# Nanobody substitutions against ubiquitin-like protein 5

The binder covers a surface of ubiquitin-like protein 5 made of two loops and the strands beside them. One loop presents a lysine, a tryptophan and a tyrosine, and the other is largely polar. The binder is a 115-residue nanobody (VHH).

Target sequence: MRTSNAEAAFTLWPLFQNLNTRGACCCDLPQVTMLEITCNDRLGKKVRVKCNPSDTIGDLKKLIAAQTGTKWDKIVLKKWYTIFKDHVTLEDYEIHDGQNLELYYQ

Starting binder sequence: EVQLVESGGGLVQTGDSLRLSCAASGSYDSRYAMAWFRQAPGKQRELVARVTGRGRTAYADFAKVRFTISRDTAKQTVYLQMSSLRPEDTAVYYCAVDGNYGDYWGQGTQVTVSS

Structure prediction before any mutation:
Amino acid sequence: MRTSNAEAAFTLWPLFQNLNTRGACCCDLPQVTMLEITCNDRLGKKVRVKCNPSDTIGDLKKLIAAQTGTKWDKIVLKKWYTIFKDHVTLEDYEIHDGQNLELYYQ
Amino acid sequence: EVQLVESGGGLVQTGDSLRLSCAASGSYDSRYAMAWFRQAPGKQRELVARVTGRGRTAYADFAKVRFTISRDTAKQTVYLQMSSLRPEDTAVYYCAVDGNYGDYWGQGTQVTVSS
Repeated sequence: MRTSNAEAAFTLWPLFQNLNTRGACCCDLPQVTMLEITCNDRLGKKVRVKCNPSDTIGDLKKLIAAQTGTKWDKIVLKKWYTIFKDHVTLEDYEIHDGQNLELYYQ
Repeated sequence: EVQLVESGGGLVQTGDSLRLSCAASGSYDSRYAMAWFRQAPGKQRELVARVTGRGRTAYADFAKVRFTISRDTAKQTVYLQMSSLRPEDTAVYYCAVDGNYGDYWGQGTQVTVSS
């Protein structure tokens, strides 16, 4: 009689909350908000890449390179006459979801 | 969809000042960068100045000294203050917004600088 009450409450609550709520651990993680960036080359070809605001321009170039089969360090990204520097984050450049970037190869 | 309406253009003389305004409406987001471009007949459209949602500015070389971009987020408006105007500044000036999945453009306002 005593063990059935303590066993049920003790067993169900901690295990269900901890093991089945890996999402609760994920809820404690920062919310990941993906961006979709469209990069337009000079020939009108579009490259769409999903990335995080905390990624650097260099990280974005590597994602583009993987999709296009090019070398990341040959990629130049621009918008409205600003050449984006590799070590700066997308967030610091205020690059938003759905933004179009100009893609060049050197 | 963002709609942009430019105003403040006109005919002025060399050395005059002029202030352009661009009012945004529709699906405007204050996080979007806004810019002024210009295009003279037969020339390619060129950036004059841009301002980000956080207020960071950048200018073309010809504009750095004589032009100032600013924005009033509450009025959803961007301005271009042009000083010491020269005949080579004659162009149609366009407002632009760097929005989701595309740039949005106004219809343009003519600036003509006589000697």

Numbering is sequential along each chain and follows no antibody scheme. All structures and effects here are computed rather than measured, with each effect based on how a predicted interface is rated.

At the start, binder Ala35, Phe37, Leu47, Arg50 and Ala96 surround target Trp80. In the binder's third variable loop, CDR3, Asp98 and Asp103 form salt bridges with target Lys79. CDR1 meets target His96, and CDR2 meets target Glu94.

Variant 1. Ala58Asn/Val97Ala changes a CDR2 alanine with no consistent target contact and a CDR3 valine that grazes target Trp80. Compared with the starting design, the pair is predicted to reduce affinity and is dropped. Asn58 only brushes target Thr82, Ala97 still grazes the tryptophan, and binder Asp103 stops resting against that ring. The effects of the two substitutions cannot be separated here.

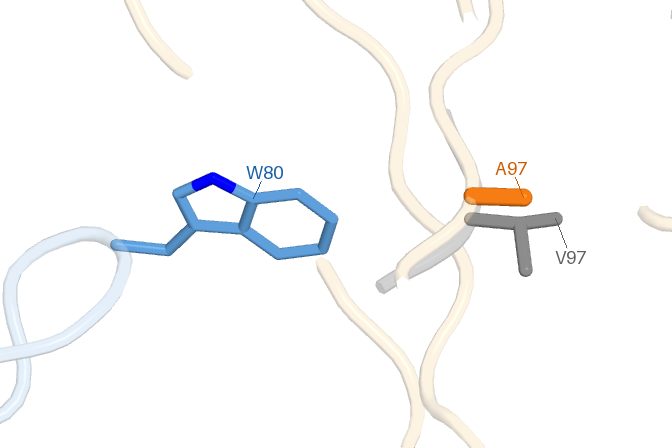
Val97Ala beside target Trp80, with the old side chain gray, the new one orange and the target blue, as in all close-ups. Throughout, dashed lines are the polar contacts of just the one model drawn; only those that persist from model to model count as bonds in the text.

Variant 2. Tyr32Ile replaces a CDR1 tyrosine that lightly touches target His96. What it produces is much weaker predicted binding, so Tyr32 stays. Ile32 makes fuller contact with the histidine, so the contacts do not explain the loss. A β-branched side chain may support the loop less well than a flat ring.

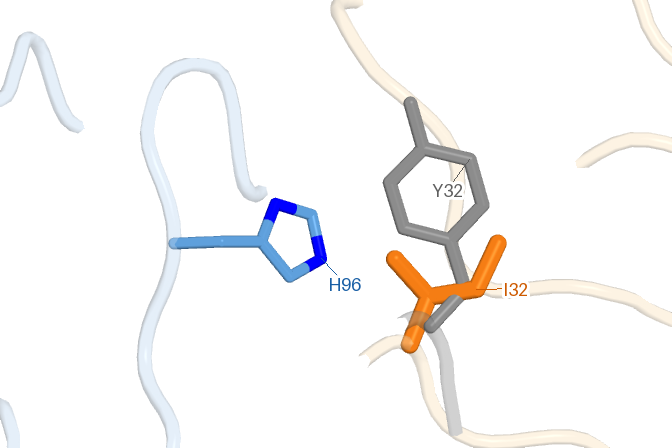
Tyr32Ile beside target His96.

Variant 3. Arg31Ala/Gly102Tyr alters a CDR1 arginine that lies against target His96 and hydrogen-bonds to it through the backbone, along with a CDR3 glycine that skims target Asn100. This variant is expected to be a far weaker binder and is set aside. It cannot be placed reliably on the target, so its contacts are unknown. Either the lost arginine or the added ring could be responsible.

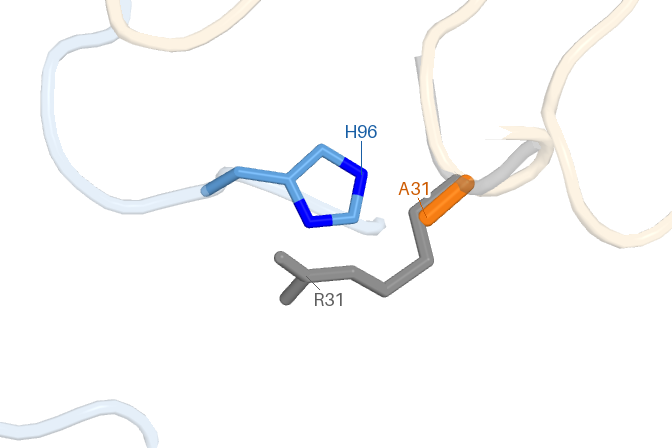
Arg31Ala near target His96, with the variant laid onto the earlier design's pose.

Variant 4. Ala33Leu/Val97Ala changes residues in CDR1 and CDR3 that each just reach target Trp80. Compared with the starting design, the pair is predicted to enhance affinity, and it becomes the best design so far. Leu33 now sits against the tryptophan, while Ala97 remains marginal. Binder Leu47 gains a backbone hydrogen bond to target Tyr81, and binder Asp98 gains hydrogen bonds to target Asn100. The larger hydrophobic leucine plausibly fills space beside the indole ring, though this variant does not isolate it.

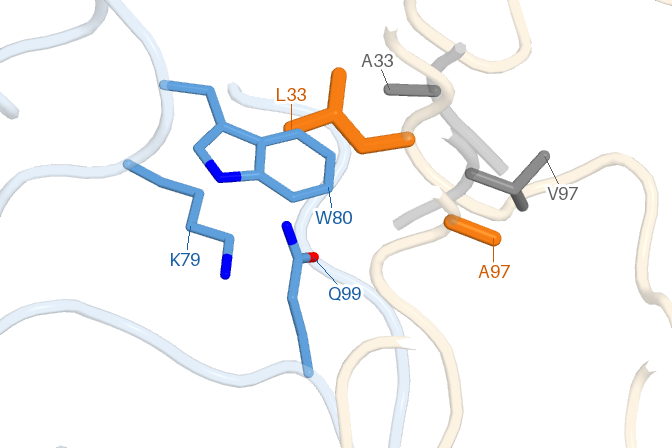
Ala33Leu/Val97Ala with target Lys79, Trp80 and Gln99.

Variant 5. Tyr59His exchanges a CDR2 ring at the fringe of target Tyr81. The result is essentially unaltered binding in the prediction, and Tyr59 stays. His59 makes the same glancing contact, which suggests that neither ring contributes much to the interface.

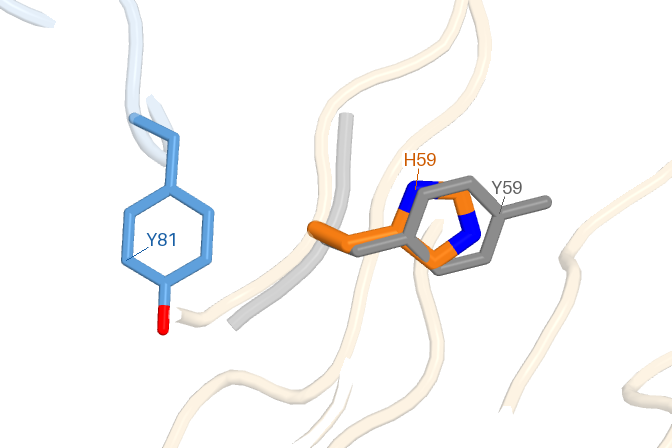
Tyr59His beside target Tyr81.

Variant 6. Asp103Pro replaces a CDR3 aspartate that forms a salt bridge with target Lys79. As a variant of the best design so far, it is a far weaker predicted binder and is discarded. Pro103 leans on target Trp80, but the salt bridge is gone, and binder Asp98 loses its hydrogen bonds to target Asn100. Both the missing charge and proline's constraint on the backbone may contribute.

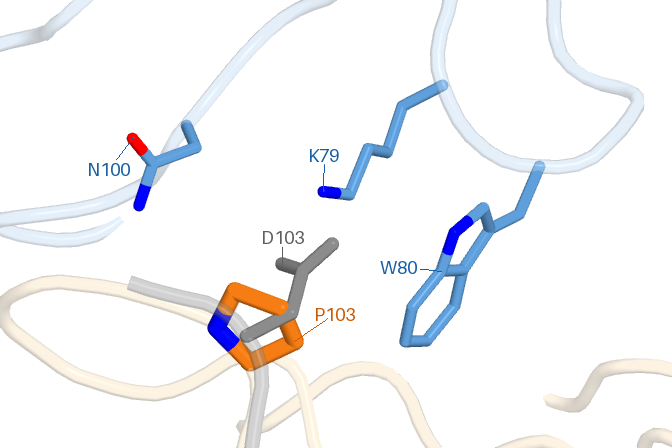
Asp103Pro with target Lys79, Trp80 and Asn100.

Variant 7. Tyr32Phe removes the hydroxyl from a ring that now rests against target His96. Compared with the best design so far, it is predicted to preserve affinity and is not adopted. Phe32 keeps the histidine contact. Taken with the isoleucine result, this suggests that the aromatic ring matters and the hydroxyl is dispensable.

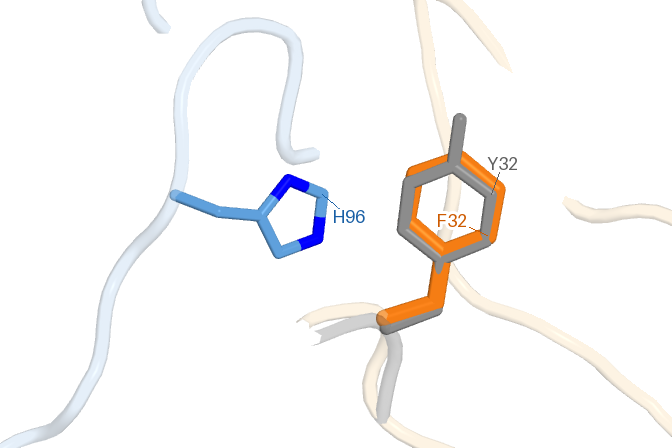
Tyr32Phe beside target His96.

Variant 8. Gly102Lys adds a side chain to a CDR3 position whose backbone now hydrogen-bonds to target Asn100. What it produces is tighter modelled binding, and it is carried forward. Lys102 loses that bond and only brushes target Gly98 and Asn100. Around it, binder Asn100 gains a backbone-to-backbone hydrogen bond with target Gly98, binder Tyr101 meets target Thr38, and binder Asp98 settles against target Asn100. The benefit therefore seems indirect, arising from how CDR3 is seated.

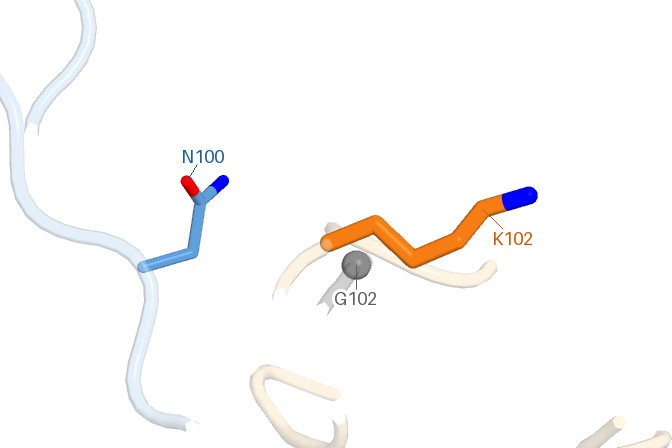
Gly102Lys beside target Asn100.

Variant 9. Asp98Trp/Lys102Gln changes that peripheral lysine and a central aspartate, which pairs with target Lys79, lies against target Trp80 and hydrogen-bonds to target His96, Gln99 and Asn100. The variant is computed to be a much weaker binder and is rejected. No dependable binding arrangement emerges. A bulky, uncharged indole probably fits this polar site poorly, but the glutamine's share is unknown.

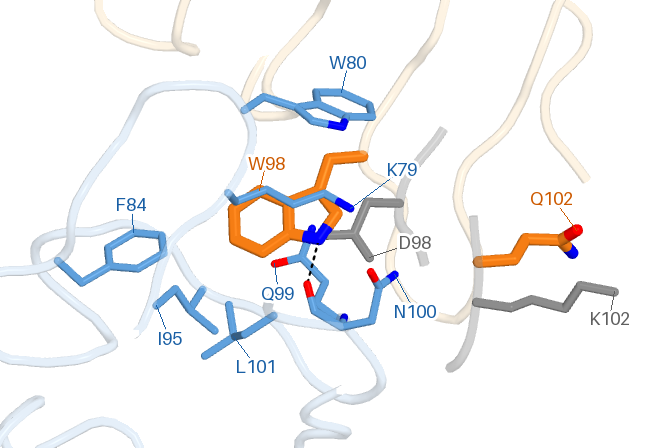
Asp98Trp/Lys102Gln with target residues including Lys79, Trp80, Gln99 and Asn100.

Variant 10. Ala97Val restores the original valine where alanine grazes target Trp80. Relative to the best design so far, it is predicted to preserve affinity, and Ala97 stays. Valine's contact is equally slight. This indifference points to Leu33 as the source of the gain in variant 4.

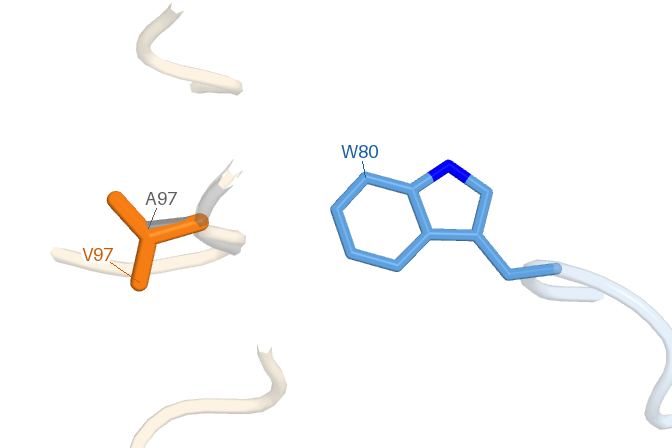
Ala97Val beside target Trp80.

Variant 11. Arg31Leu replaces an arginine that, in this design, hardly reaches target His96. It produces much weaker predicted binding and is dropped. Leu31 has no persistent target contact, and binder Asp98 shifts, losing its close fit against target Gln99 and its bond to the backbone of target Asn100. The arginine's own contact is too slight to explain the loss, so it may instead help to position the loops.

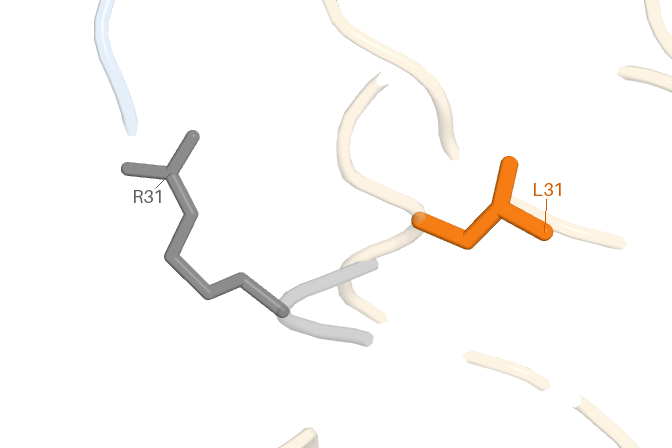
Arg31Leu, with the old binder laid onto the new pose and no target residue near enough to draw.

Variant 12. Tyr32Asn/Leu33Ala shrinks the CDR1 residues that lie against target His96 and Trp80, respectively. This variant is expected to be a weaker binder and is not kept. Asn32 contacts target Gln99 instead, Ala33 still meets the tryptophan, and binder Asp98 loses its backbone bond to the histidine. Earlier variants suggest that both the ring and the leucine's bulk are useful, though their shares are unresolved here.

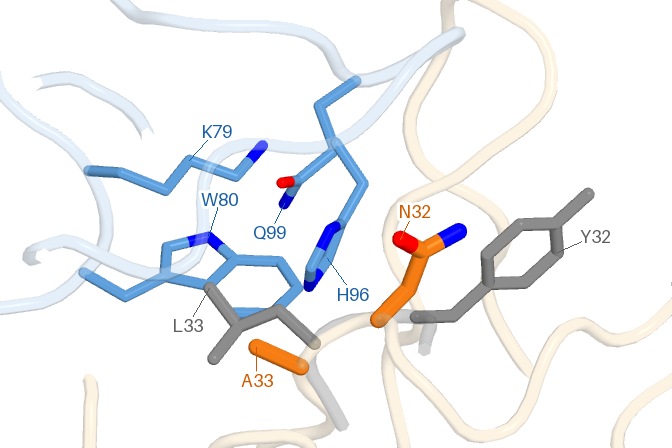
Tyr32Asn/Leu33Ala with target Lys79, Trp80, His96 and Gln99.

Variant 13. Arg50Lys replaces a CDR2 arginine that lies along target Trp80 and hydrogen-bonds to target Thr82. Compared with the best design so far, it is predicted to enhance affinity and is carried forward. Lys50 keeps the threonine bond and adds hydrogen bonds to the backbone of target Lys79 and Trp80. Its compact ammonium group probably suits the carbonyls of this loop better than a broad guanidinium does, outweighing contacts lost by binder Leu47 and Ala60.

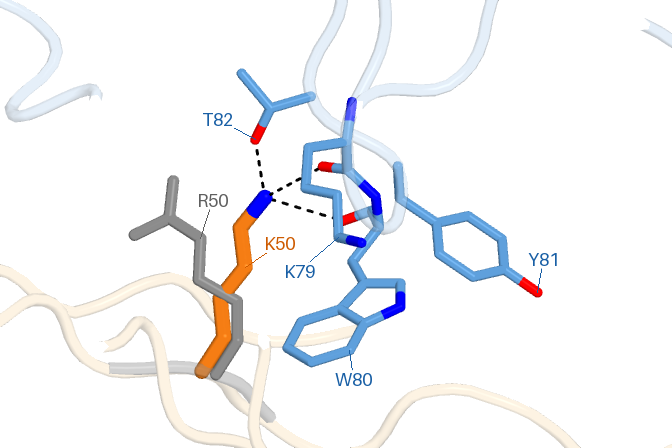
Arg50Lys with target Lys79, Trp80, Tyr81 and Thr82.

Variant 14. Gly99Phe/Tyr101Phe changes two CDR3 residues. The glycine skims target His96 and Gly98, while the tyrosine covers target Glu36, Thr38 and Arg48 and bonds through its backbone to target Lys46 and Gly98. What the pair produces is weaker computed binding, and it is set aside. Phe99 scarcely engages the target. Phe101 keeps most contacts and adds target Ile37, but loses the bond to the lysine. The cost could lie in glycine's lost flexibility or in the missing hydroxyl.

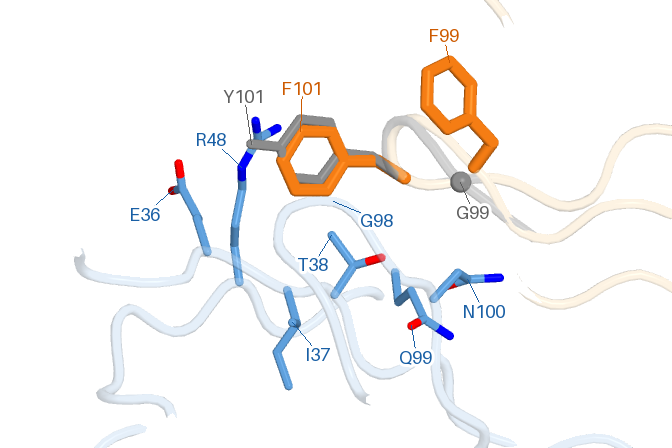
Gly99Phe/Tyr101Phe with target residues including Glu36, Ile37, Thr38, Arg48 and Gly98.

Variant 15. Tyr101Arg changes only that tyrosine, which spans target Glu36, Thr38 and Arg48. The variant is modelled as an about equally effective binder, and Tyr101 stays. Arg101 keeps the backbone bond with target Gly98 and forms a salt bridge with target Glu36, but it also sits close to the positive charge of target Arg48. Attraction and repulsion may roughly cancel.

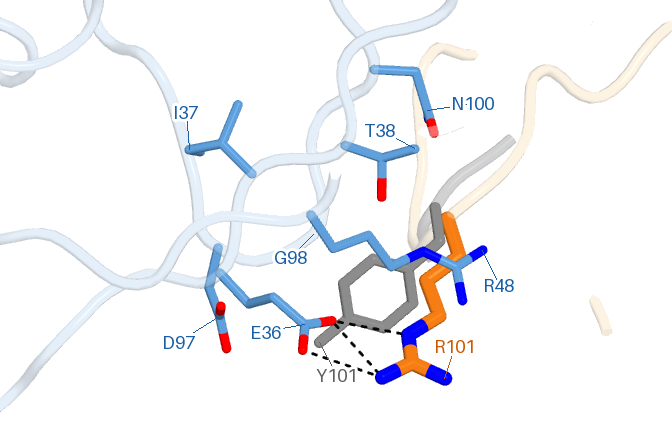
Tyr101Arg with target residues including Glu36, Thr38, Arg48 and Gly98.

Variant 16. Asp98Asn neutralizes the aspartate paired with target Lys79 while nearly keeping its shape. Compared with the best design so far, it is predicted to reduce affinity and is dropped. Asn98 retains hydrogen bonds to target Gln99 and the backbone of target Asn100, but loses the salt bridge and the backbone bond to target His96. The negative charge itself appears to matter.

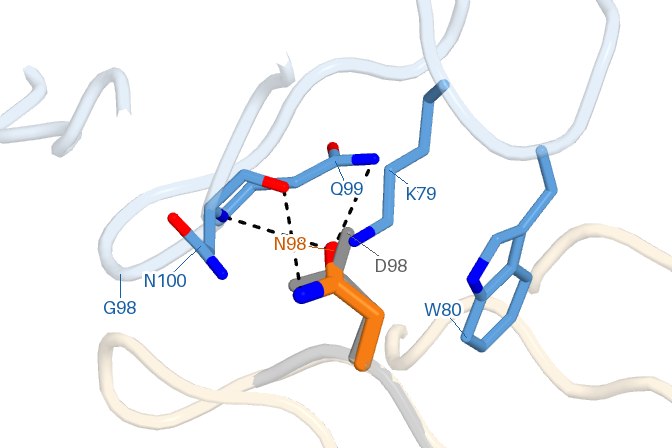
Asp98Asn with target Lys79, Trp80, Gly98, Gln99 and Asn100.

Variant 17. Asp98Gln puts a longer neutral side chain in place of the same aspartate, between target Lys79, Gln99 and Asn100. It produces far weaker predicted binding, so Asp98 stays. Gln98 still hydrogen-bonds to target His96 and Gln99, but lacks the salt bridge and the bond to the backbone of target Asn100. Binder Lys50 also loses its bond to target Lys79, as does binder Asn100 to target Gly98. Extra length probably compounds the loss of charge by displacing neighbors.

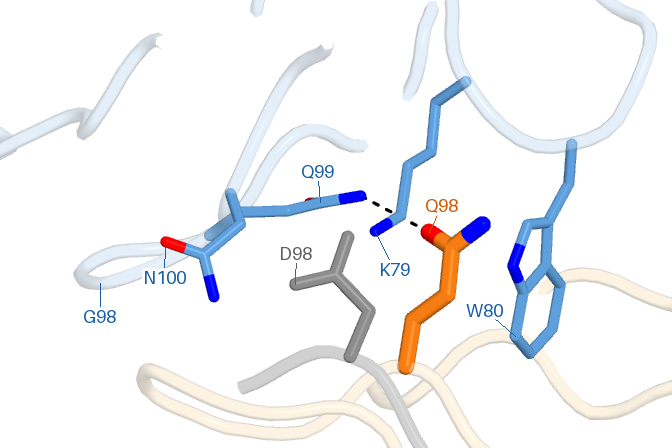
Asp98Gln with target Lys79, Trp80, Gly98, Gln99 and Asn100.

The best design overall is variant 13, which carries Ala33Leu/Arg50Lys/Val97Ala/Gly102Lys. It is predicted to bind far more strongly than the starting design, and its interface is modelled with confidence.

Final binder sequence: EVQLVESGGGLVQTGDSLRLSCAASGSYDSRYLMAWFRQAPGKQRELVAKVTGRGRTAYADFAKVRFTISRDTAKQTVYLQMSSLRPEDTAVYYCAADGNYKDYWGQGTQVTVSS

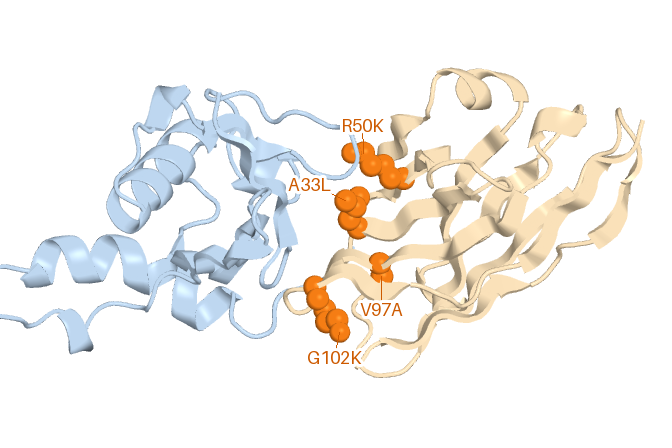
The final complex, with the target pale blue, the binder pale orange and side chains that differ from the start as orange spheres.

The predictions favor a hydrophobic cradle for target Trp80, formed by binder Leu33, Ala35, Phe37 and Ala96, with leucine apparently preferable to alanine at position 33. Beside it, they favor short acidic side chains, binder Asp98 and Asp103, to pair with target Lys79, and a lysine at binder position 50 to reach the same target loop's backbone. Binder Thr52, Arg54 and Arg56 hold target Glu94, although no variant tests them.

In CDR1, the predictions favor Arg31, despite its slight contact, and an aromatic ring at position 32 against target His96. In CDR3, they favor backbone pairing with target Gly98, which Lys102 seems to assist indirectly. There is some latitude, since the binder tolerates histidine at 59, valine at 97 and arginine at 101.

The changes to avoid in the binder, on these predictions, are neutral or longer side chains at 98, proline at 103, leucine at 31 and isoleucine at 32. Aromatic rings at 99 or 102 are also suspect, although they appear only alongside other substitutions.